# Tuning an antibody Fv against ATG10

The target was the ubiquitin-like-conjugating enzyme ATG10 from Tenebrionidae, possibly just one domain of it: MNRKRDITLQIVHEPEGTDPFVTSGYAHRETMSASGDDGGGLSYEKFLECIKQIVQISNDIHDGWQLHSKEGVDTGGYITKKASQELEKSSEGAKLIALFEYHIAYNINYGVPVLCFLAWKQDGSSLQIEEYCEYNKKFSDYDILSTLTQLDHPVLCRPFLTLHPCRTRDVLDTFQNKSKNPVISWLSVISPFLDLRLEEEYIKAC

The starting antibody Fv, VH and VL, was: VH: QVQLQQSGAELVRPGTSVKISCKASGYTFTTYGAGWVKQRPGHGLEWIGDIRLSSGYTNYNEKFKGKATLTADTSSSTAYMQLSSLTSEDSAVYFCATYDGQDTYWGQGTTLTVSS VL: DIQMTQSSSSFSVSLGDRTTITCKASEDIKLRLAWFQQKPGNAPRLLISGALILATGVPSRFSGSGSGKDYTLSITSLQTEDVATYYCQQYDKLPYTFGGGTKLEIK

The predicted pose of the binder on its target:
Amino acid sequence: MNRKRDITLQIVHEPEGTDPFVTSGYAHRETMSASGDDGGGLSYEKFLECIKQIVQISNDIHDGWQLHSKEGVDTGGYITKKASQELEKSSEGAKLIALFEYHIAYNINYGVPVLCFLAWKQDGSSLQIEEYCEYNKKFSDYDILSTLTQLDHPVLCRPFLTLHPCRTRDVLDTFQNKSKNPVISWLSVISPFLDLRLEEEYIKAC
Amino acid sequence: QVQLQQSGAELVRPGTSVKISCKASGYTFTTYGAGWVKQRPGHGLEWIGDIRLSSGYTNYNEKFKGKATLTADTSSSTAYMQLSSLTSEDSAVYFCATYDGQDTYWGQGTTLTVSS
Amino acid sequence: DIQMTQSSSSFSVSLGDRTTITCKASEDIKLRLAWFQQKPGNAPRLLISGALILATGVPSRFSGSGSGKDYTLSITSLQTEDVATYYCQQYDKLPYTFGGGTKLEIK
Repeated sequence: MNRKRDITLQIVHEPEGTDPFVTSGYAHRETMSASGDDGGGLSYEKFLECIKQIVQISNDIHDGWQLHSKEGVDTGGYITKKASQELEKSSEGAKLIALFEYHIAYNINYGVPVLCFLAWKQDGSSLQIEEYCEYNKKFSDYDILSTLTQLDHPVLCRPFLTLHPCRTRDVLDTFQNKSKNPVISWLSVISPFLDLRLEEEYIKAC
Repeated sequence: QVQLQQSGAELVRPGTSVKISCKASGYTFTTYGAGWVKQRPGHGLEWIGDIRLSSGYTNYNEKFKGKATLTADTSSSTAYMQLSSLTSEDSAVYFCATYDGQDTYWGQGTTLTVSS
Repeated sequence: DIQMTQSSSSFSVSLGDRTTITCKASEDIKLRLAWFQQKPGNAPRLLISGALILATGVPSRFSGSGSGKDYTLSITSLQTEDVATYYCQQYDKLPYTFGGGTKLEIK
């Protein structure tokens, strides 16, 4: 029943490197996009197209999204952005300066994008969930505390903070082929909850 | 591995013009653009302007409008800065740079000497 | 234009020591501050962006802090390769402006 918070990602280690950013050079061992329909999911091929568009827009406005791949992982494309944030406690006006590292990756098991992050205070210590919620007015609601969790990054297999993936399906289903870039559309809904600003240029691409 | 190679040092007379080139190698340069920075001996750094290689759109420091003209040739991955009506105050090292939102990549610099 | 002030133009530090370099903006620049290192004859090298974010390949002995108008570059365990001039730059408003630089020397 509580397996939503305990999702374990299994990495298949390939014997030789793959170039996941070259659209035509990929091995077909990972073809969920060809099967096409996992009840409102998004194929990896479409996901990769979408995050490449995000990076293209990001390069034009210099807001820091960078494309990565992990050698030996079939769905190993992901993007990262670092942002310095000044956060304010809702009731007291106290301020916190923190570094956020946001990742957007693909969870092959659920066929959805994942927005996950790490955060640190200026002294280099990790920003804990409870402390972050004090500085995020959108997390003053008790329901939000139950949806923010720690899960393994789908590609890097290390713990990151994230909103639980089940909400991702609901958001993607809302767009149902109505958006040119469903990853941007999804991101526009969920990024405000994690203090990630999405510039107007991204919205225009939808 | 983005690399920026600038044209060589220039020794020119006052009242003339000079065109400095900045050639990129590496596949990512064509998406970012080029910025230009002036450094005089004993002075700090001054931002001149930038140009986006995808559109040719330019931003100028008002101080350098009329002095500097930024252009680019996307087919050769080369940005250019023309400096006009040169005076001794234009003697400096000029750098091109690009910024991808996290890291900068810089040319080696071009020394301009304007000698009366 | 936003004026960027680095109060020390130069100072000497012993190897292995901790040092700090300060930068003050004439108005709030909202963490939109970069630190550059420049050695003689070379182009500047980005060390820190967003006041806090280490650029790729920059050693962890470099760190940034500050907010509002006041910013600091810290170097712990100073190495010989850290001899350079350090510039801050704001990129909050056009025109982007640099501090006057702080030259760091080894005793």

Numbering is sequential along each chain, and residues without a VH or VL label belong to the target. Every structure and verdict here came from computation, with no assay behind it.

The site had two sides. VH faced a helix, where VH Thr31 hydrogen-bonded to Asn59, VH Tyr32 lay against that same residue, and VH Arg52 hydrogen-bonded to the backbone of Asp60. VL covered a patch of strands, with VL Leu31, Leu52 and Ile53 spread over Lys82 to Glu86, Ile97 and Leu99, and the backbone of VL Gly50 hydrogen-bonded to Ser84.

Each round was compared with the baseline, meaning the best design up to that point.

## Round 1

Changing VH glutamine 102 to aspartate was predicted to be harmless, but no improvement. This CDR-H3 glutamine had only grazed Gln66 and Lys82, and the shorter, acidic aspartate grazed Gln66 alone, so there was probably little to lose. The pose shifted and VH Thr31 lost its hydrogen bond to Asn59. The starting design remained the baseline.

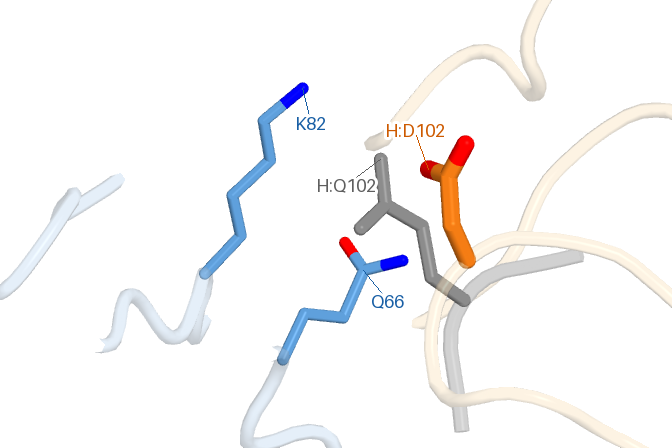
VH glutamine 102 to aspartate near Gln66 and Lys82, with the old side chain gray, the new one orange and target residues blue. Each close-up shows one of several predicted models, with close polar atoms joined by dashes; the description keeps to bonds found in a majority of the models.

## Round 2

Together, VH tyrosine 99 to asparagine and VH glycine 101 to histidine were expected to hurt badly. The old CDR-H3 residues had merely brushed His62 and Gly64, respectively, yet the variant could not be placed on the target reliably. Losing a ring or filling a glycine's space may have reshaped the loop, but the two effects could not be separated. Neither change was kept.

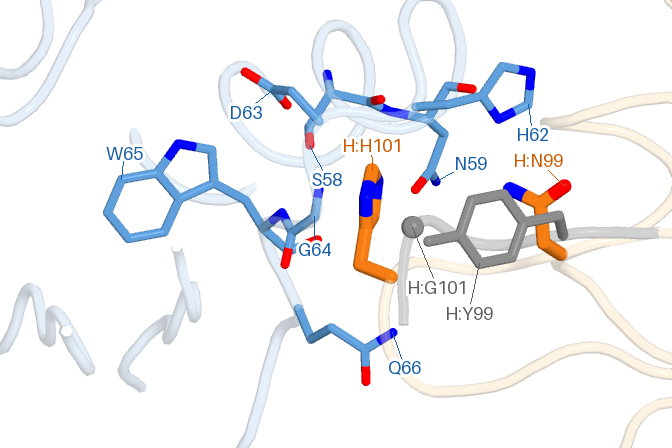
VH tyrosine 99 to asparagine and glycine 101 to histidine, laid onto the earlier pose near His62 and Gly64.

## Round 3

Combining VH tyrosine 32 to glutamine, VH tyrosine 99 to glutamine and VL leucine 31 to asparagine was predicted to weaken binding greatly. VH Tyr32 had rested on Asn59, VH Tyr99 had skimmed His62, and VL Leu31 had covered Ser84, Gln85, Glu86 and Ile97. With polar amides in all three places, no dependable pose emerged, perhaps because both chains gave up packing surface at once. The baseline stood.

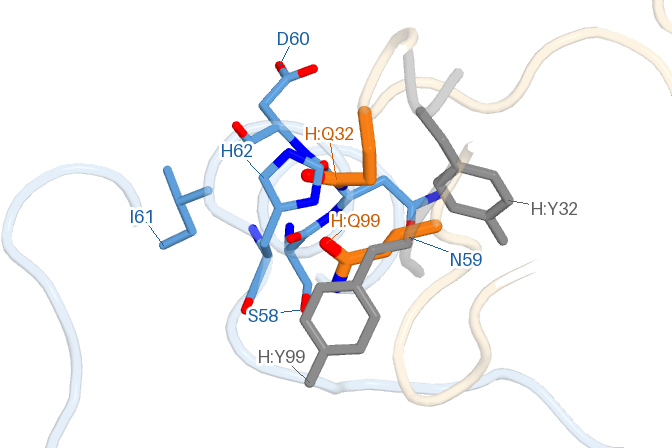
VH tyrosines 32 and 99 to glutamine, laid onto the earlier pose beside Asn59 and His62.

## Round 4

With VH tyrosine 32 to serine and VL leucine 52 to serine, the design was far less likely to bind, by the model. The tyrosine had lain on Asn59, and the CDR-L2 leucine on Ser84, Ile97 and Gln122. Serine is probably too small to replace such surfaces, though the variant's position was too uncertain to show which loss mattered. Both changes were dropped.

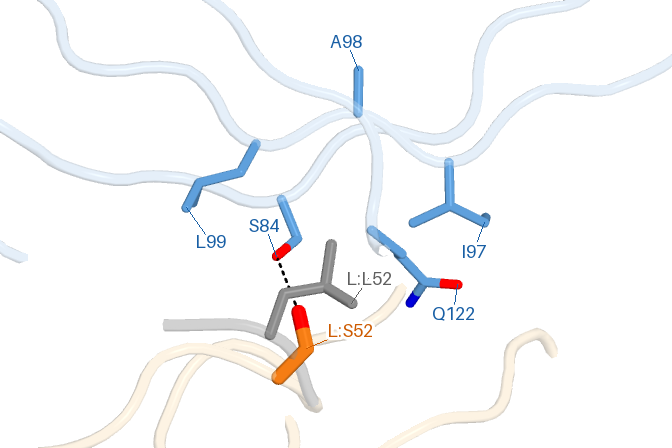
VL leucine 52 to serine beside Ser84, Ile97 and Gln122.

## Round 5

Changing VH serine 54 to arginine was predicted to strengthen binding. From CDR-H2, the serine had hardly reached Asp60. Arginine formed a salt bridge with it and also lay against Gln56. Its length and positive charge seemed well suited to this acidic spot on the helix, enough to outweigh losing the hydrogen bond from VH Thr31 to Asn59 as the pose shifted. This became the baseline.

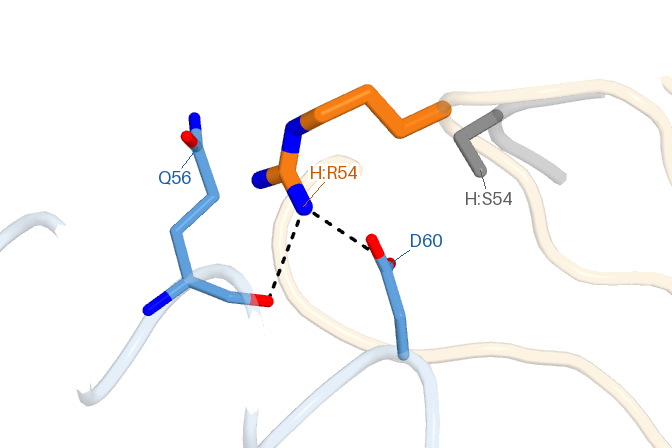
VH serine 54 to arginine, with Gln56 and Asp60.

## Round 6

The pairing of VH aspartate 100 to isoleucine with VH threonine 104 to alanine was predicted to be advantageous. The aspartate's backbone had hydrogen-bonded to Gln66, whereas isoleucine only brushed Asn59. VH position 104 had no consistent target contact before or after. Those contacts did not explain the gain, and neither change was tested alone.

The Fv did adopt a different pose, so an indirect effect through CDR-H3 was plausible. VH Arg52 now formed a salt bridge with Glu201, VH Tyr99 rested on His62, and VH Arg54 lay along Gln56, Ile57 and Asp60. Both changes were carried forward.

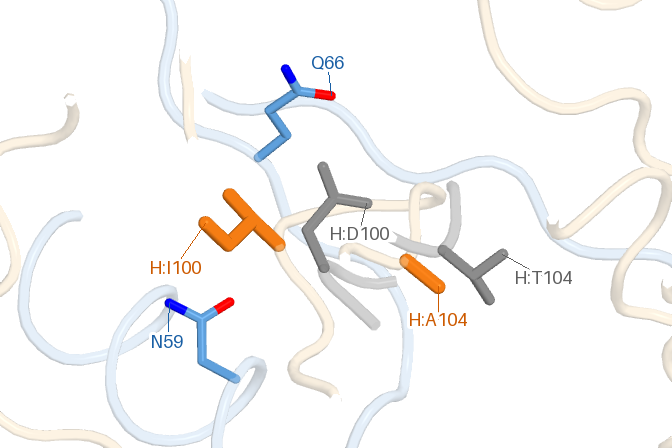
VH aspartate 100 to isoleucine and threonine 104 to alanine, with Asn59 and Gln66.

## Round 7

As a set, VH tyrosine 32 to lysine, VH tyrosine 99 to leucine and VL leucine 31 to isoleucine were predicted to be very damaging. Lysine traded light contact with Asn59 and Asp60 for equally light contact with Ile61 and Glu201. The new leucine lost the tyrosine's packing on His62, while isoleucine still covered Ser84 to Glu86 and added Ile97.

In the shifted pose, VH Arg54 lost its packing and backbone hydrogen bond with Asp60, VH Gln102 stopped packing against Lys82, and VL Asp28 came near the like-charged Glu86. The cost may have been spread across these effects. The baseline was unchanged.

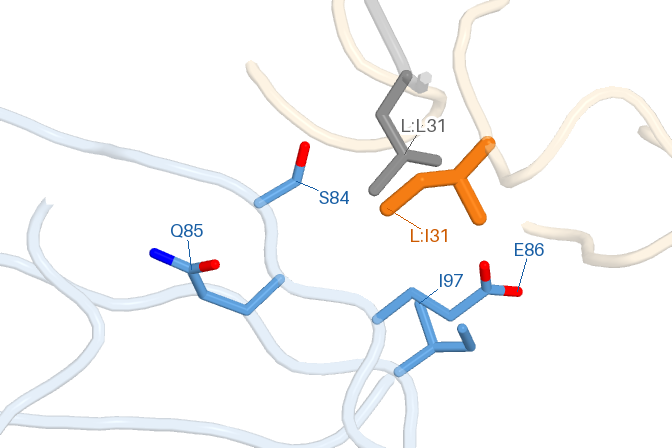
VL leucine 31 to isoleucine against Ser84, Gln85, Glu86 and Ile97.

## Round 8

Changing VL tyrosine 91 to histidine was predicted to be strongly harmful. The CDR-L3 tyrosine had made no lasting target contact, while histidine settled against His62. The pose moved, and VH Arg54 exchanged its backbone hydrogen bond to Asp60 for a hydrogen bond to Gln56. The contacts did not account for so large a drop, though they showed that an added contact need not help. The baseline kept its tyrosine.

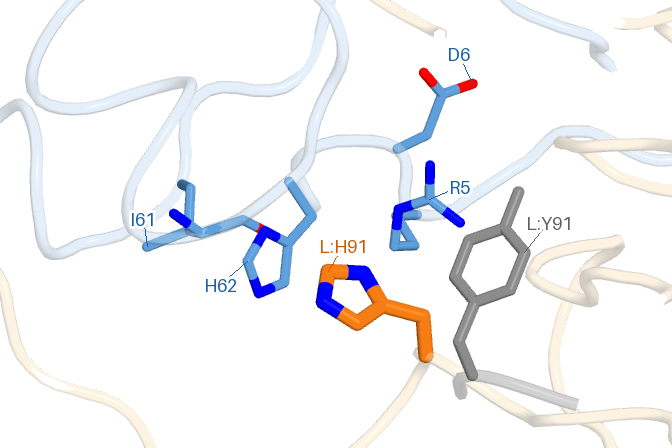
VL tyrosine 91 to histidine near Ile61 and His62.

## Round 9

Changing VH arginine 52 to tyrosine was expected to hurt. Arginine had lain against Asp60, hydrogen-bonded to its backbone and formed a salt bridge with Glu201. Tyrosine packed against Asp60 and His62 but had no charge to offer Glu201. The shifted pose gained hydrogen bonds to Asn59 and a salt bridge from VH Arg54 to Asp60, apparently too little to compensate. The arginine stayed.

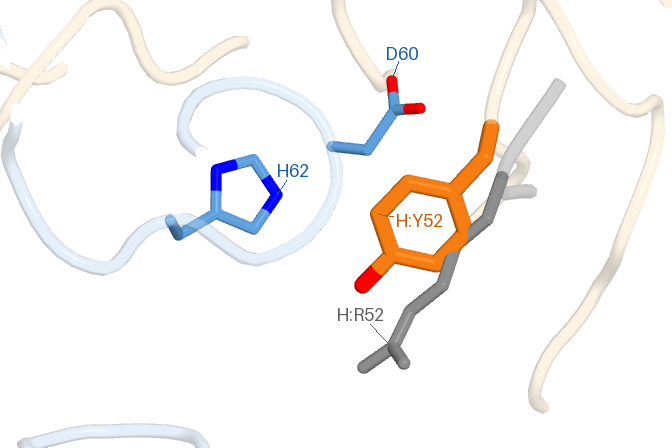
VH arginine 52 to tyrosine near Asp60 and His62, with the old binder laid onto the new pose.

## Round 10

Making VH arginine 52 to lysine along with VH arginine 54 to glycine was predicted to weaken binding sharply. Lysine kept the charge, but it lay on Asn59 and Asp60, hydrogen-bonded to the Asn59 backbone and made no salt bridge with Glu201. Glycine only skimmed Gln56, where arginine had covered Gln56, Ile57 and Asp60. New hydrogen bonds elsewhere in the shifted pose seemingly could not offset losing both long side chains. Neither change was adopted.

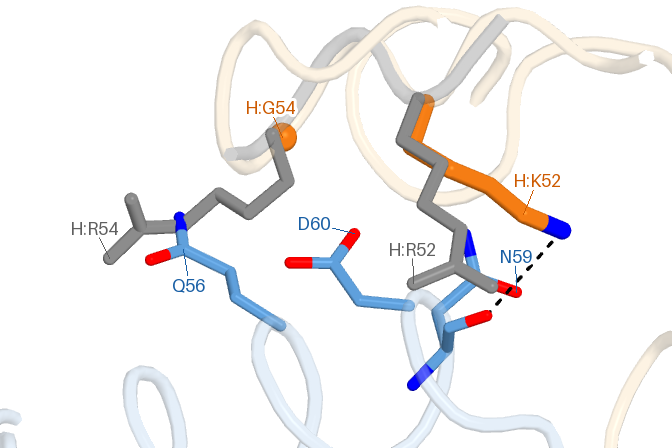
VH arginine 52 to lysine and arginine 54 to glycine near Gln56, Asn59 and Asp60, with the old binder laid onto the new pose.

## Round 11

After VH tyrosine 99 to serine and VL glycine 50 to tryptophan, the model rated the design much less likely to bind. No trustworthy pose was found. Serine removed the ring that had rested on His62, and tryptophan added bulk where the glycine backbone had come close enough to hydrogen-bond with Ser84. Either could have been responsible, and the baseline held.

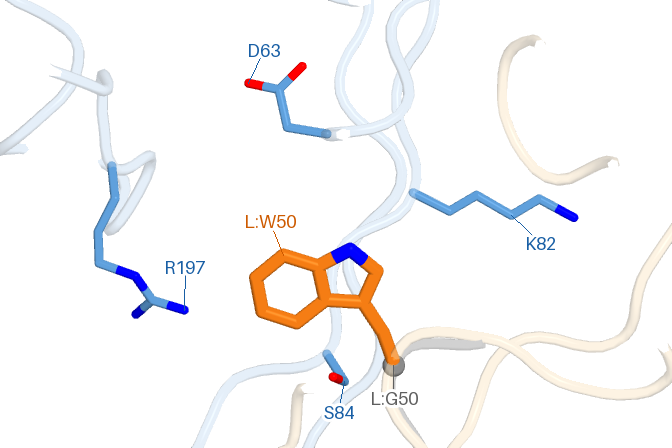
VL glycine 50 to tryptophan, laid onto the earlier pose near Lys82 and Ser84.

## Round 12

Changing VH glutamine 102 to phenylalanine was predicted to do severe damage. In this baseline, glutamine packed against Gly64 and Lys82 and hydrogen-bonded to the Lys82 backbone. The variant had no reliable pose, suggesting that a large, nonpolar ring fitted this polar spot poorly. It was discarded.

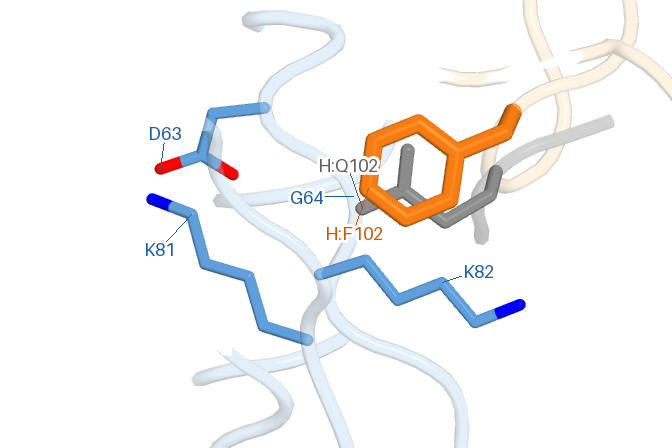
VH glutamine 102 to phenylalanine near Gly64 and Lys82.

## Round 13

The trio of VH glutamine 102 to aspartate, VL lysine 30 to histidine and VL tyrosine 91 to histidine was predicted to be helpful. Aspartate stayed against Lys82, a plausible neighbor for an acid, but lost the Gly64 contact and the hydrogen bond. Neither VL position touched the target consistently, before or after.

The visible gains came in CDR-H1. VH Tyr27 settled on Asn59, VH Phe29 met Val55, and VH Gly33 made a backbone-to-backbone hydrogen bond with Asn59. VH Arg54 lost its packing and backbone hydrogen bond with Asp60 but held it through a salt bridge.

No single change could take the credit. The aspartate alone had been neutral in round 1, and VL His91 alone had been strongly unfavorable in round 8, so context evidently mattered. All three entered the baseline.

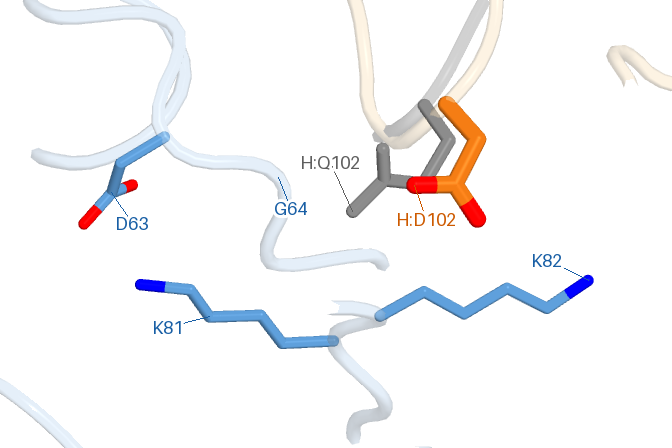
VH glutamine 102 to aspartate beside Gly64 and Lys82.

## Round 14

Joining VH tyrosine 32 to serine with VH arginine 54 to asparagine was predicted to be harmful. The tyrosine had lightly touched Asn59 and Asp60, and serine brushed only Asn59. Short, neutral asparagine just grazed Gln56 and Asp60, losing the salt bridge. VH Tyr27 and Gly33 also lost their hydrogen bonds to Asn59. A looser hold on the helix was the likely cause, though blame could not be divided. The baseline stayed.

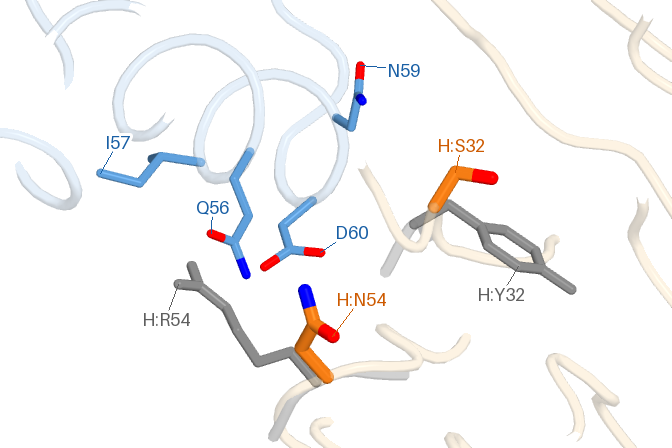
VH tyrosine 32 to serine and arginine 54 to asparagine, with Gln56, Asn59 and Asp60.

## Round 15

On this baseline, VH arginine 52 to tyrosine was expected to hurt a great deal. Tyrosine packed against Asp60 and His62 and hydrogen-bonded to the Asp60 backbone, but the Glu201 salt bridge vanished again. VH Tyr27 also let go of Asn59, and VH Phe29 lost its packing on Val55, which may explain why the penalty was steeper than in round 9. The change was rejected.

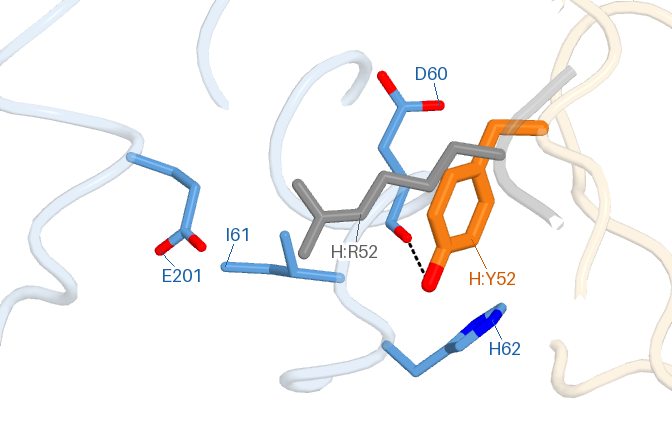
VH arginine 52 to tyrosine among Asp60, Ile61, His62 and Glu201.

## The resulting design

The best design overall came from round 13: VH: QVQLQQSGAELVRPGTSVKISCKASGYTFTTYGAGWVKQRPGHGLEWIGDIRLRSGYTNYNEKFKGKATLTADTSSSTAYMQLSSLTSEDSAVYFCATYIGDDAYWGQGTTLTVSS VL: DIQMTQSSSSFSVSLGDRTTITCKASEDIHLRLAWFQQKPGNAPRLLISGALILATGVPSRFSGSGSGKDYTLSITSLQTEDVATYYCQQHDKLPYTFGGGTKLEIK

It carried VH Arg54, Ile100, Asp102 and Ala104, plus VL His30 and His91. It was predicted to bind far better than the start, with a confidently modelled interface.

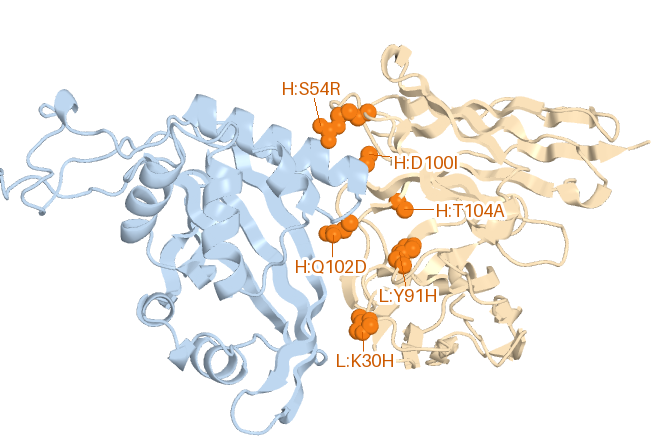
The whole final complex, with the target pale blue, the binder pale orange and side chains that differ from the start as orange spheres.

## What this target wants

The predictions favored long, positive side chains at VH 52 and 54, where arginines paired with Glu201 and Asp60. These positions had the clearest support from single changes. Beside them, VH Tyr27, Phe29 and the Gly33 backbone held the helix from Lys52 to Asn59, while VH Thr98 and Tyr99 met His62. At VH 102, next to Lys82, polar glutamine or aspartate was acceptable.

On the strands, the favored design kept aliphatic VL Leu31, Leu52 and Ile53, with VL Gly50 close against Ser84. Every variant replacing VH Tyr32, VH Tyr99, VL Leu31, VL Gly50 or VL Leu52 fared worse, but always with other changes, so the case for keeping each was less certain.

The predictions argued against tyrosine at VH 52, phenylalanine at VH 102, and stripping packing surface from both chains at once. They also favored judging changes in combination, since VL His91 was predicted to be damaging alone yet belonged to the best design.